# Mutations in a minibinder designed against a VapC family toxin

The target was a type II toxin-antitoxin system VapC family toxin from Myxococcota.

Target sequence: MLLDTCALLWLVGDPARLSARRARAALESTETEAYVSAISGFEIAVKHQKGKLSLPLPPRGWLAQAFVAYVLRELPITLQIAALGPEVRVSHADPCDRMIVATAQLHGVPVMTSDHLISACKDIEIIW

Starting binder sequence: MERYEPELEALMDSAVERLRRRYGGTDPEEILREPYEEALANADEEEASFLRAFMARLREKLA

The two are predicted to dock like this:
Amino acid sequence: MLLDTCALLWLVGDPARLSARRARAALESTETEAYVSAISGFEIAVKHQKGKLSLPLPPRGWLAQAFVAYVLRELPITLQIAALGPEVRVSHADPCDRMIVATAQLHGVPVMTSDHLISACKDIEIIW
Amino acid sequence: MERYEPELEALMDSAVERLRRRYGGTDPEEILREPYEEALANADEEEASFLRAFMARLREKLA
Repeated sequence: MLLDTCALLWLVGDPARLSARRARAALESTETEAYVSAISGFEIAVKHQKGKLSLPLPPRGWLAQAFVAYVLRELPITLQIAALGPEVRVSHADPCDRMIVATAQLHGVPVMTSDHLISACKDIEIIW
Repeated sequence: MERYEPELEALMDSAVERLRRRYGGTDPEEILREPYEEALANADEEEASFLRAFMARLREKLA
């Protein structure tokens, strides 16, 4: 499954807030890999730079430690994903959300998200 | 051993609890090896020093 940026931040920073039953079950399953898009790293770094997100470490260090501790796997932004992003069927979604949806579509994986705009997309499966 | 900031200690405690719950029959070293090696491969010198200290502390909590 692919975590959106908010799900990643809750998993690492405050896992008790990640209370949705399907999301918790998926994260506890030994058969489910937890993926994170490279675009979430960009989004986190931008929000931290703008003072909109507080982290205990600089973003690169925080992400590296989170990936080790939570056994996360990165999915890169390929040219194919970047080109698909504008065409994904998600209304009013920002570019980062479009990259997440495009990544999930091309890899055929569910998205873990509480975002109503992403959840309305019929081309991907949602876990929440 | 020097302690990390309280927020980093809480992150490690939460991660240890999840690792034990999800992977409880498997050696933690086997689970963490690949993500740790990948993180080190991408780290500059300062980041690698923090990662080694972080991993050493995480191993202590798993023991």

All structures and binding outcomes described here were computed, not measured.

Step 1. The binder mutation Leu11Phe enlarged a hydrophobic side chain in helix 1. The starting design had no reliable pose, so Leu11 had no assignable contacts. Predicted binding stayed about the same. The variant also lacked a dependable pose, and the starting design remained the current lead.

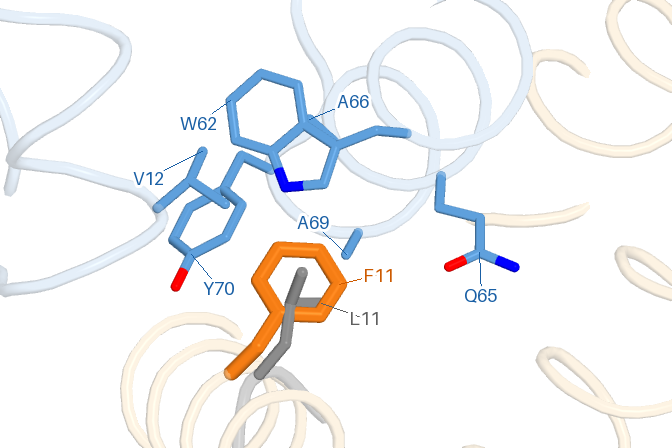
Leu11Phe with target Val12, Trp62, Gln65 and Tyr70, showing the old side chain in gray, the new one in orange and target residues in blue. In every panel, a dashed line is a polar contact in that particular model; the text follows the consensus of the predictions, so the two can differ.

Step 2. Arg22Lys exchanged one positive side chain for another in helix 1, again with no known contacts beforehand. The variant was predicted to bind better and became the current lead. It had a defined pose, with Lys22 hydrogen-bonding to the backbone of target Leu27 and Ser29 and lying against Glu28 and Thr30. Lysine's compact amino group may fit among these backbone carbonyls better than arginine's broad guanidinium.

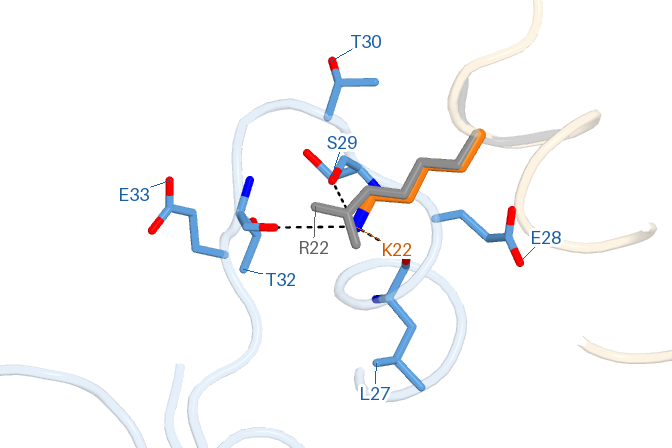
Arg22Lys with target Leu27, Glu28, Ser29 and Thr30.

Step 3. Pro35Glu replaced a helix 2 proline that grazed target Phe67, Val68 and Val71. By the model, this design was less likely to bind, and it was dropped. Its pose became uncertain, perhaps because a negative charge was poorly suited to those nonpolar neighbors.

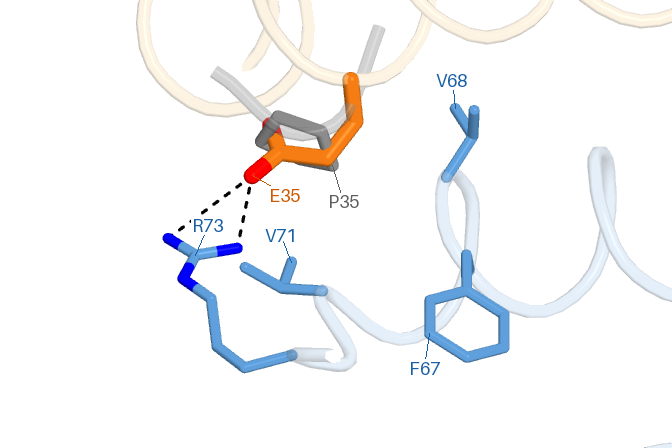
Pro35Glu with target Phe67, Val68, Val71 and Arg73.

Step 4. Ala43Glu added a charge in a binder loop, where alanine had no consistent contact with the target. The mutation was predicted to destabilize the complex greatly and was discarded. No reliable pose remained, and the contacts offered no explanation.

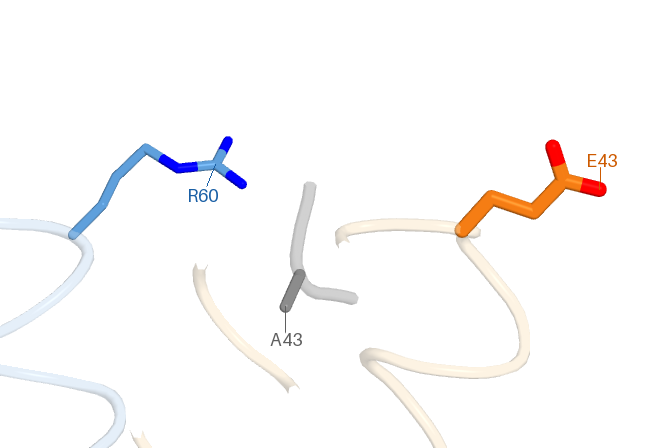
Ala43Glu with target Arg60, the variant overlaid on the earlier design's pose.

Step 5. Ala15Ile/Phe54Thr changed helices 1 and 3. Ala15 had rested against target Ala69 and Tyr70, and Phe54 against Gln65 and Ala69. Predicted binding was far worse, so neither mutation was kept. The model could no longer place the binder with confidence. Isoleucine may have crowded a tight spot, or threonine may have covered too little of the target helix; their effects could not be separated.

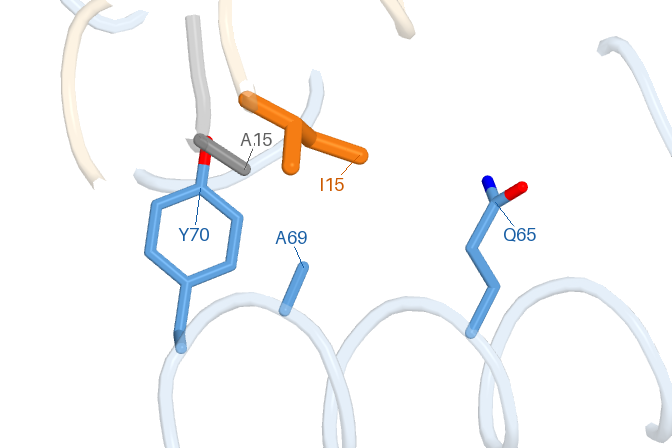
Ala15Ile with target Gln65, Ala69 and Tyr70.

Step 6. Phe50Asn put a small polar residue in helix 3, in place of a ring that only brushed target Gln65. This design was predicted to bind far better and took over as the current lead. Asn50 made equally faint contact with Gln65, so direct interactions did not explain the gain. Removing a bulky, largely unused ring may have helped the helix settle.

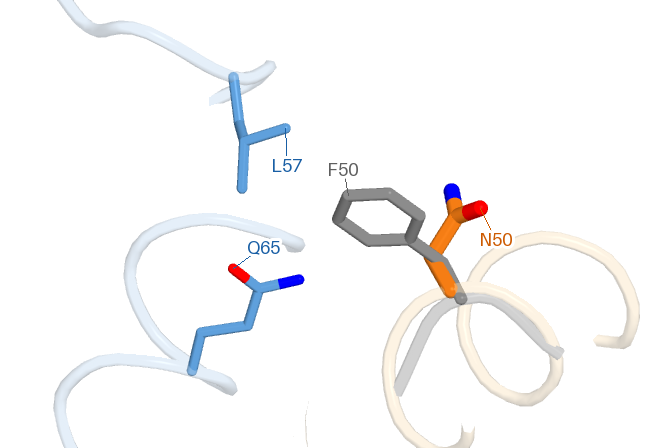
Phe50Asn with target Leu57 and Gln65.

Step 7. Arg18Phe/Pro35Ser came next. Arg18 had hydrogen-bonded to the backbone of target Leu27 and Tyr70 and leaned on Tyr70, while Pro35 skimmed Phe67, Val68 and Val71. The pair was predicted to stabilize the complex, and both were carried forward. Phe18 gave up the hydrogen bonds and packed against target Leu27, Glu28 and Tyr70. Ser35 kept the light contacts and also reached Leu72. Binder Leu11 shifted from target Val12 and Tyr70 to Gly13. An aromatic ring plausibly suited the leucine and tyrosine surface, though this step alone could not assign the credit.

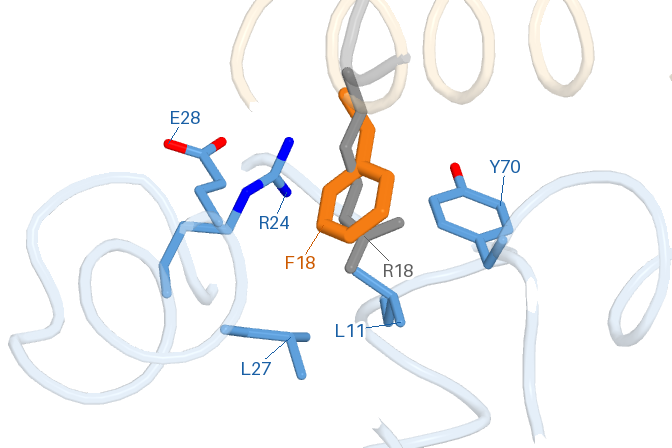
Arg18Phe with target Arg24, Leu27, Glu28 and Tyr70.

Step 8. Ile31Phe/Phe54His altered a helix 2 residue that scarcely reached target Val71 and the ring lying on Gln65 and Ala69. The model found binding about as likely as before, and the current lead stood. Phe31 remained peripheral. His54 hydrogen-bonded to the backbone of target Gln65 and packed against Gln65 and Val68, while binder Tyr23 gained contact with Val71. Position 54 appeared to tolerate a more polar ring, at least in this pairing.

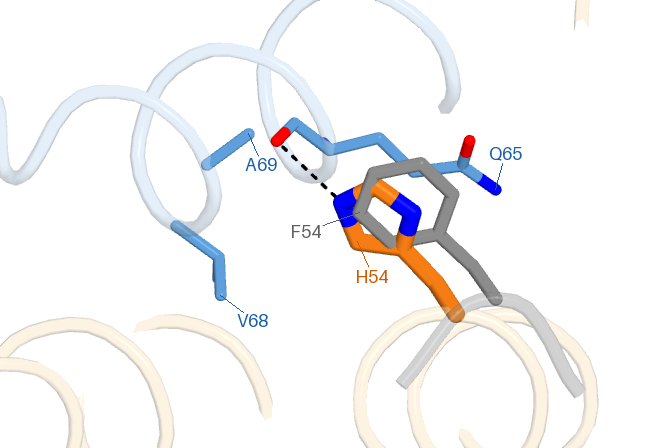
Phe54His with target Gln65, Val68 and Ala69.

Step 9. Leu11Phe was tried in the current lead, where binder Leu11 lay against target Gly13. Predicted binding was essentially unchanged, and leucine stayed. Phe11 reached target Val12, Gln65 and Ala66, but binder Leu8 lost contact with Leu57. The gain and the loss may have cancelled.

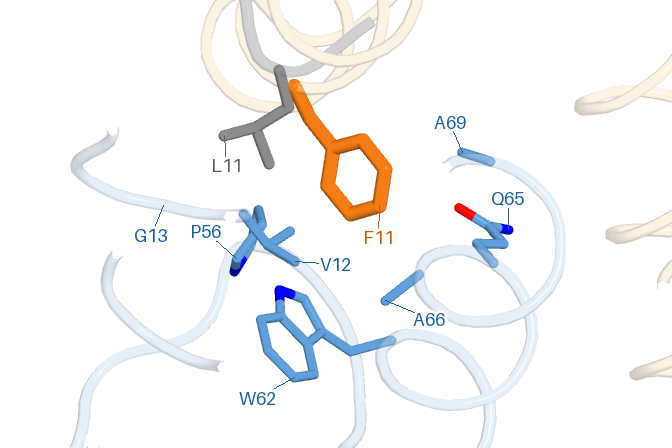
Leu11Phe with target Val12, Gly13, Gln65 and Ala66.

Step 10. Arg21Tyr/Tyr23Trp modified the end of helix 1, where Arg21 lay along target Glu28 and Tyr23 just reached Val71. The variant was much less likely to bind, by the model, and was rejected. Tyr21 still met Glu28, Trp23 grazed Thr30 and Val71, and binder Ser14 gained a hydrogen bond to Tyr70. Losing a positive charge beside a glutamate could have been costly, as could the bulk of tryptophan.

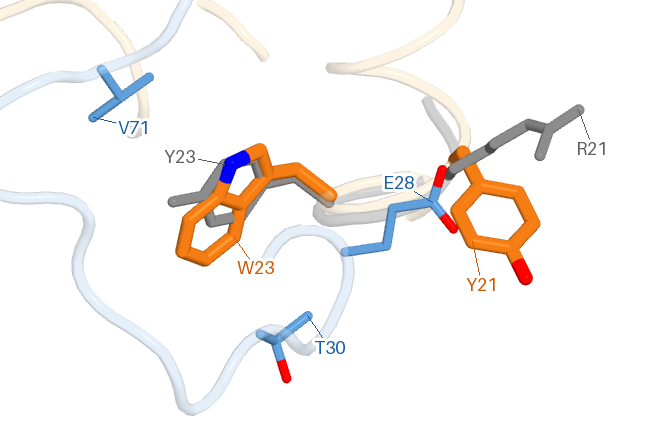
Arg21Tyr/Tyr23Trp with target Glu28, Thr30 and Val71.

Step 11. Leu8Met/Leu32Tyr replaced two leucines. Leu8 had packed against target Pro56 and Leu57, and Leu32 had lightly touched Val68 and Val71. The design was predicted to bind worse and was set aside. Met8 kept the same partners, and Tyr32 pressed against Val68 and Ala69. These contacts gave no clear cause, although methionine's flexibility or tyrosine's size may have worsened the fit.

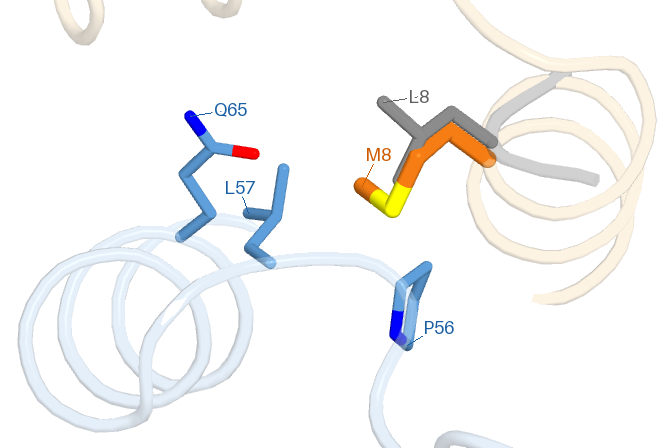
Leu8Met with target Pro56, Leu57 and Gln65.

Step 12. Phe18Arg restored the original residue in place of the ring resting on target Leu27, Glu28 and Tyr70. A large destabilization of the complex was predicted, so Phe18 was retained. Arg18 regained its hydrogen bonds to the backbone of Leu27 and Tyr70 but packed only against Tyr70, and binder Leu11 returned to its earlier contacts. This single reversion showed that the model strongly preferred phenylalanine, probably because covering nonpolar surface was worth more here than hydrogen bonding.

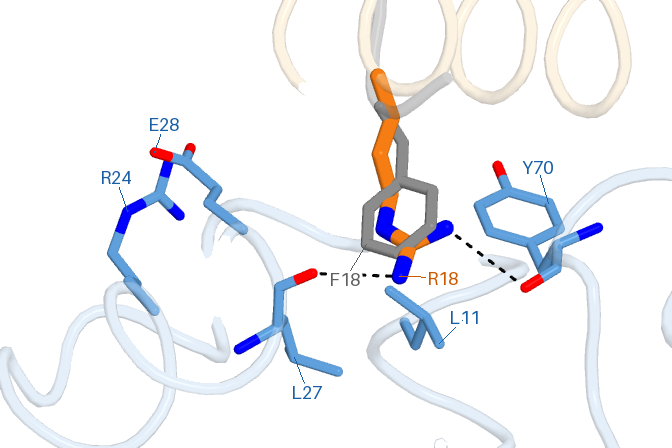
Phe18Arg with target Arg24, Leu27, Glu28 and Tyr70.

Step 13. Ser35Asn/Glu47Asn changed the serine lightly touching target Phe67, Val68, Val71 and Leu72, and a helix 3 glutamate that formed a salt bridge with target Arg60. There was no clear change in predicted binding, and neither mutation was adopted. Asn35 hydrogen-bonded to the backbone of Phe67 and Leu72 and packed against Val68, while Asn47 only grazed Arg60 and Gly61. Binder Leu11 moved from Gly13 to Val12. Either the salt bridge mattered little or the new hydrogen bonds made up for it.

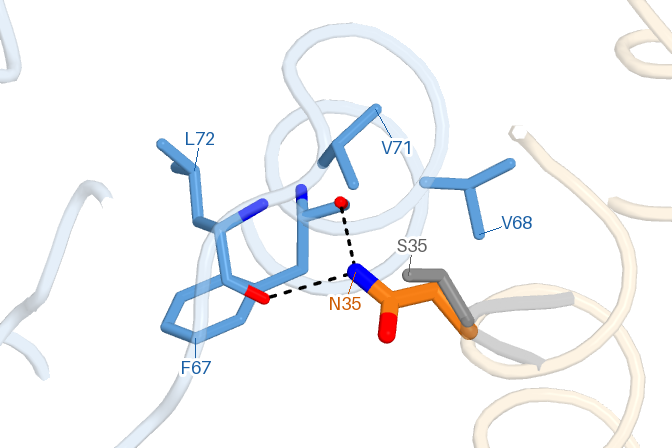
Ser35Asn with target Phe67, Val68, Val71 and Leu72.

Step 14. Lys22Arg/Glu47Asn again removed the glutamate paired with target Arg60. It also replaced Lys22, which hydrogen-bonded to the backbone of target Leu27 and Thr32 and lay along Leu27 through Thr30. The model predicted far worse binding, and the current lead was kept. Arg22 bonded to the backbone of Leu27, Ser29 and Thr32 but no longer packed against Leu27 or Glu28. Binder Phe18 also lost Glu28, while binder Tyr23 reached Thr30 and Asp44 took over the salt bridge to Arg60. Together with steps 2 and 13, this pointed to a poorer fit of arginine as the likelier cause, although Glu47Asn was never tested alone.

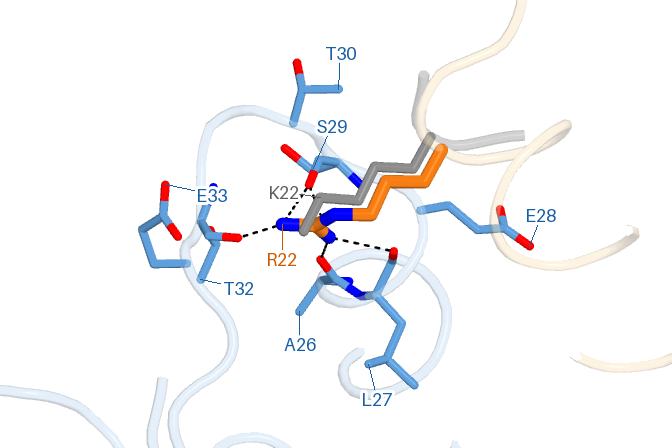
Lys22Arg with target Leu27, Glu28, Ser29, Thr30 and Thr32.

Step 15. Lys22Gln/Leu32Val neutralized the lysine bonded to the backbone of target Leu27 and Thr32 and shortened the leucine beside Val68 and Val71. Binding became far less likely, by the model, and both mutations were discarded. The variant had no dependable pose. A shorter, uncharged glutamine may have held the target's carbonyls poorly, though valine, which is less favorable in helices, could also have contributed.

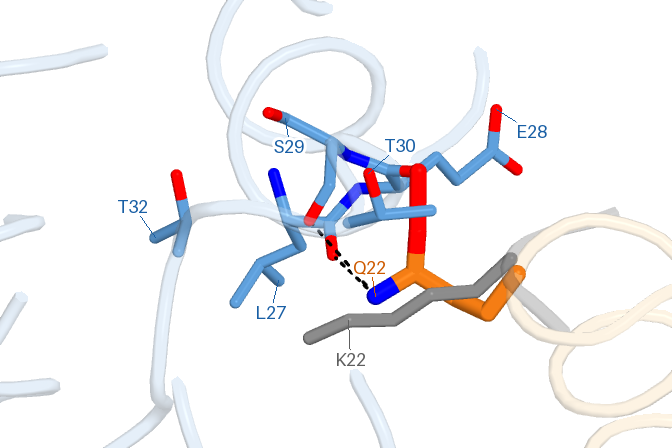
Lys22Gln with target Leu27, Glu28, Ser29, Thr30 and Thr32.

Step 16. Ile31Val/Glu38Arg changed two helix 2 residues. Ile31 had marginal contact with target Val71, and Glu38 had no persistent target partner. The design was predicted to bind better and became the current lead. Val31 stayed marginal, while Arg38 hydrogen-bonded to the backbone of target Leu72, despite lying near the like-charged Arg73. Binder Ser35 gained a hydrogen bond to the backbone of Val68, and binder Leu11 shifted from Gly13 to Val12. The added bonds may have secured helix 2, but neither mutation was isolated.

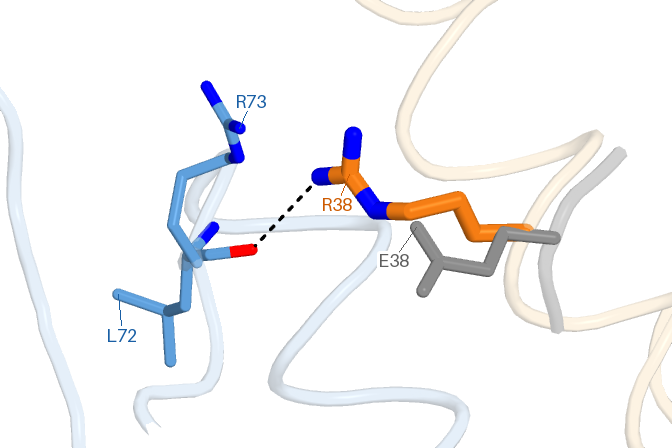
Glu38Arg with target Leu72 and Arg73.

The best design overall carried Arg18Phe/Arg22Lys/Ile31Val/Pro35Ser/Glu38Arg/Phe50Asn. It was predicted to bind far better than the starting design, with a confidently modelled interface.

Final binder sequence: MERYEPELEALMDSAVEFLRRKYGGTDPEEVLRESYERALANADEEEASNLRAFMARLREKLA

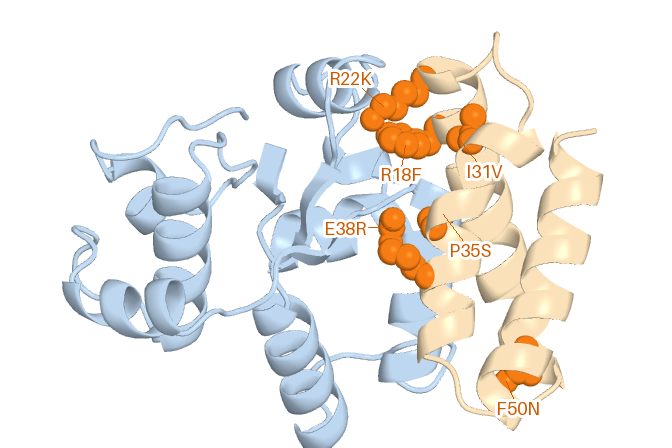
The final complex, with the target in pale blue, the binder in pale orange and side chains that differ from the start as orange spheres.

The predictions most clearly favored three binder residues: an aromatic Phe18 against target Leu27, Glu28 and Tyr70; Lys22 reaching the backbone of Leu27 and Thr32; and a small polar Asn50 in place of phenylalanine, for reasons the contacts left open. With less direct evidence, they favored a positive Arg21, which ended in a salt bridge with target Glu28, and hydrogen-bond donors at 35 and 38 facing the backbone around Val68 and Leu72.

The rest of the modelled interface relied largely on packing. Binder Tyr4, Glu7 and Leu8 covered the target's Pro56 and Leu57 patch, and Leu11 met Val12. A small Ala15 sat against target Ala69 and Tyr70, while Leu51, Phe54 and Leu58 lined the helix from Ala64 to Ala69. The salt bridge from binder Glu47 to Arg60 appeared replaceable.

The model disfavored arginine at binder positions 18 and 22, glutamate at 35 and 43, and phenylalanine at 50. Ala15Ile/Phe54Thr, Arg21Tyr/Tyr23Trp, Leu8Met/Leu32Tyr and Lys22Gln/Leu32Val were disfavored as pairs, and extra aromatic bulk at 11 or 31 brought no predicted gain in the variants tried.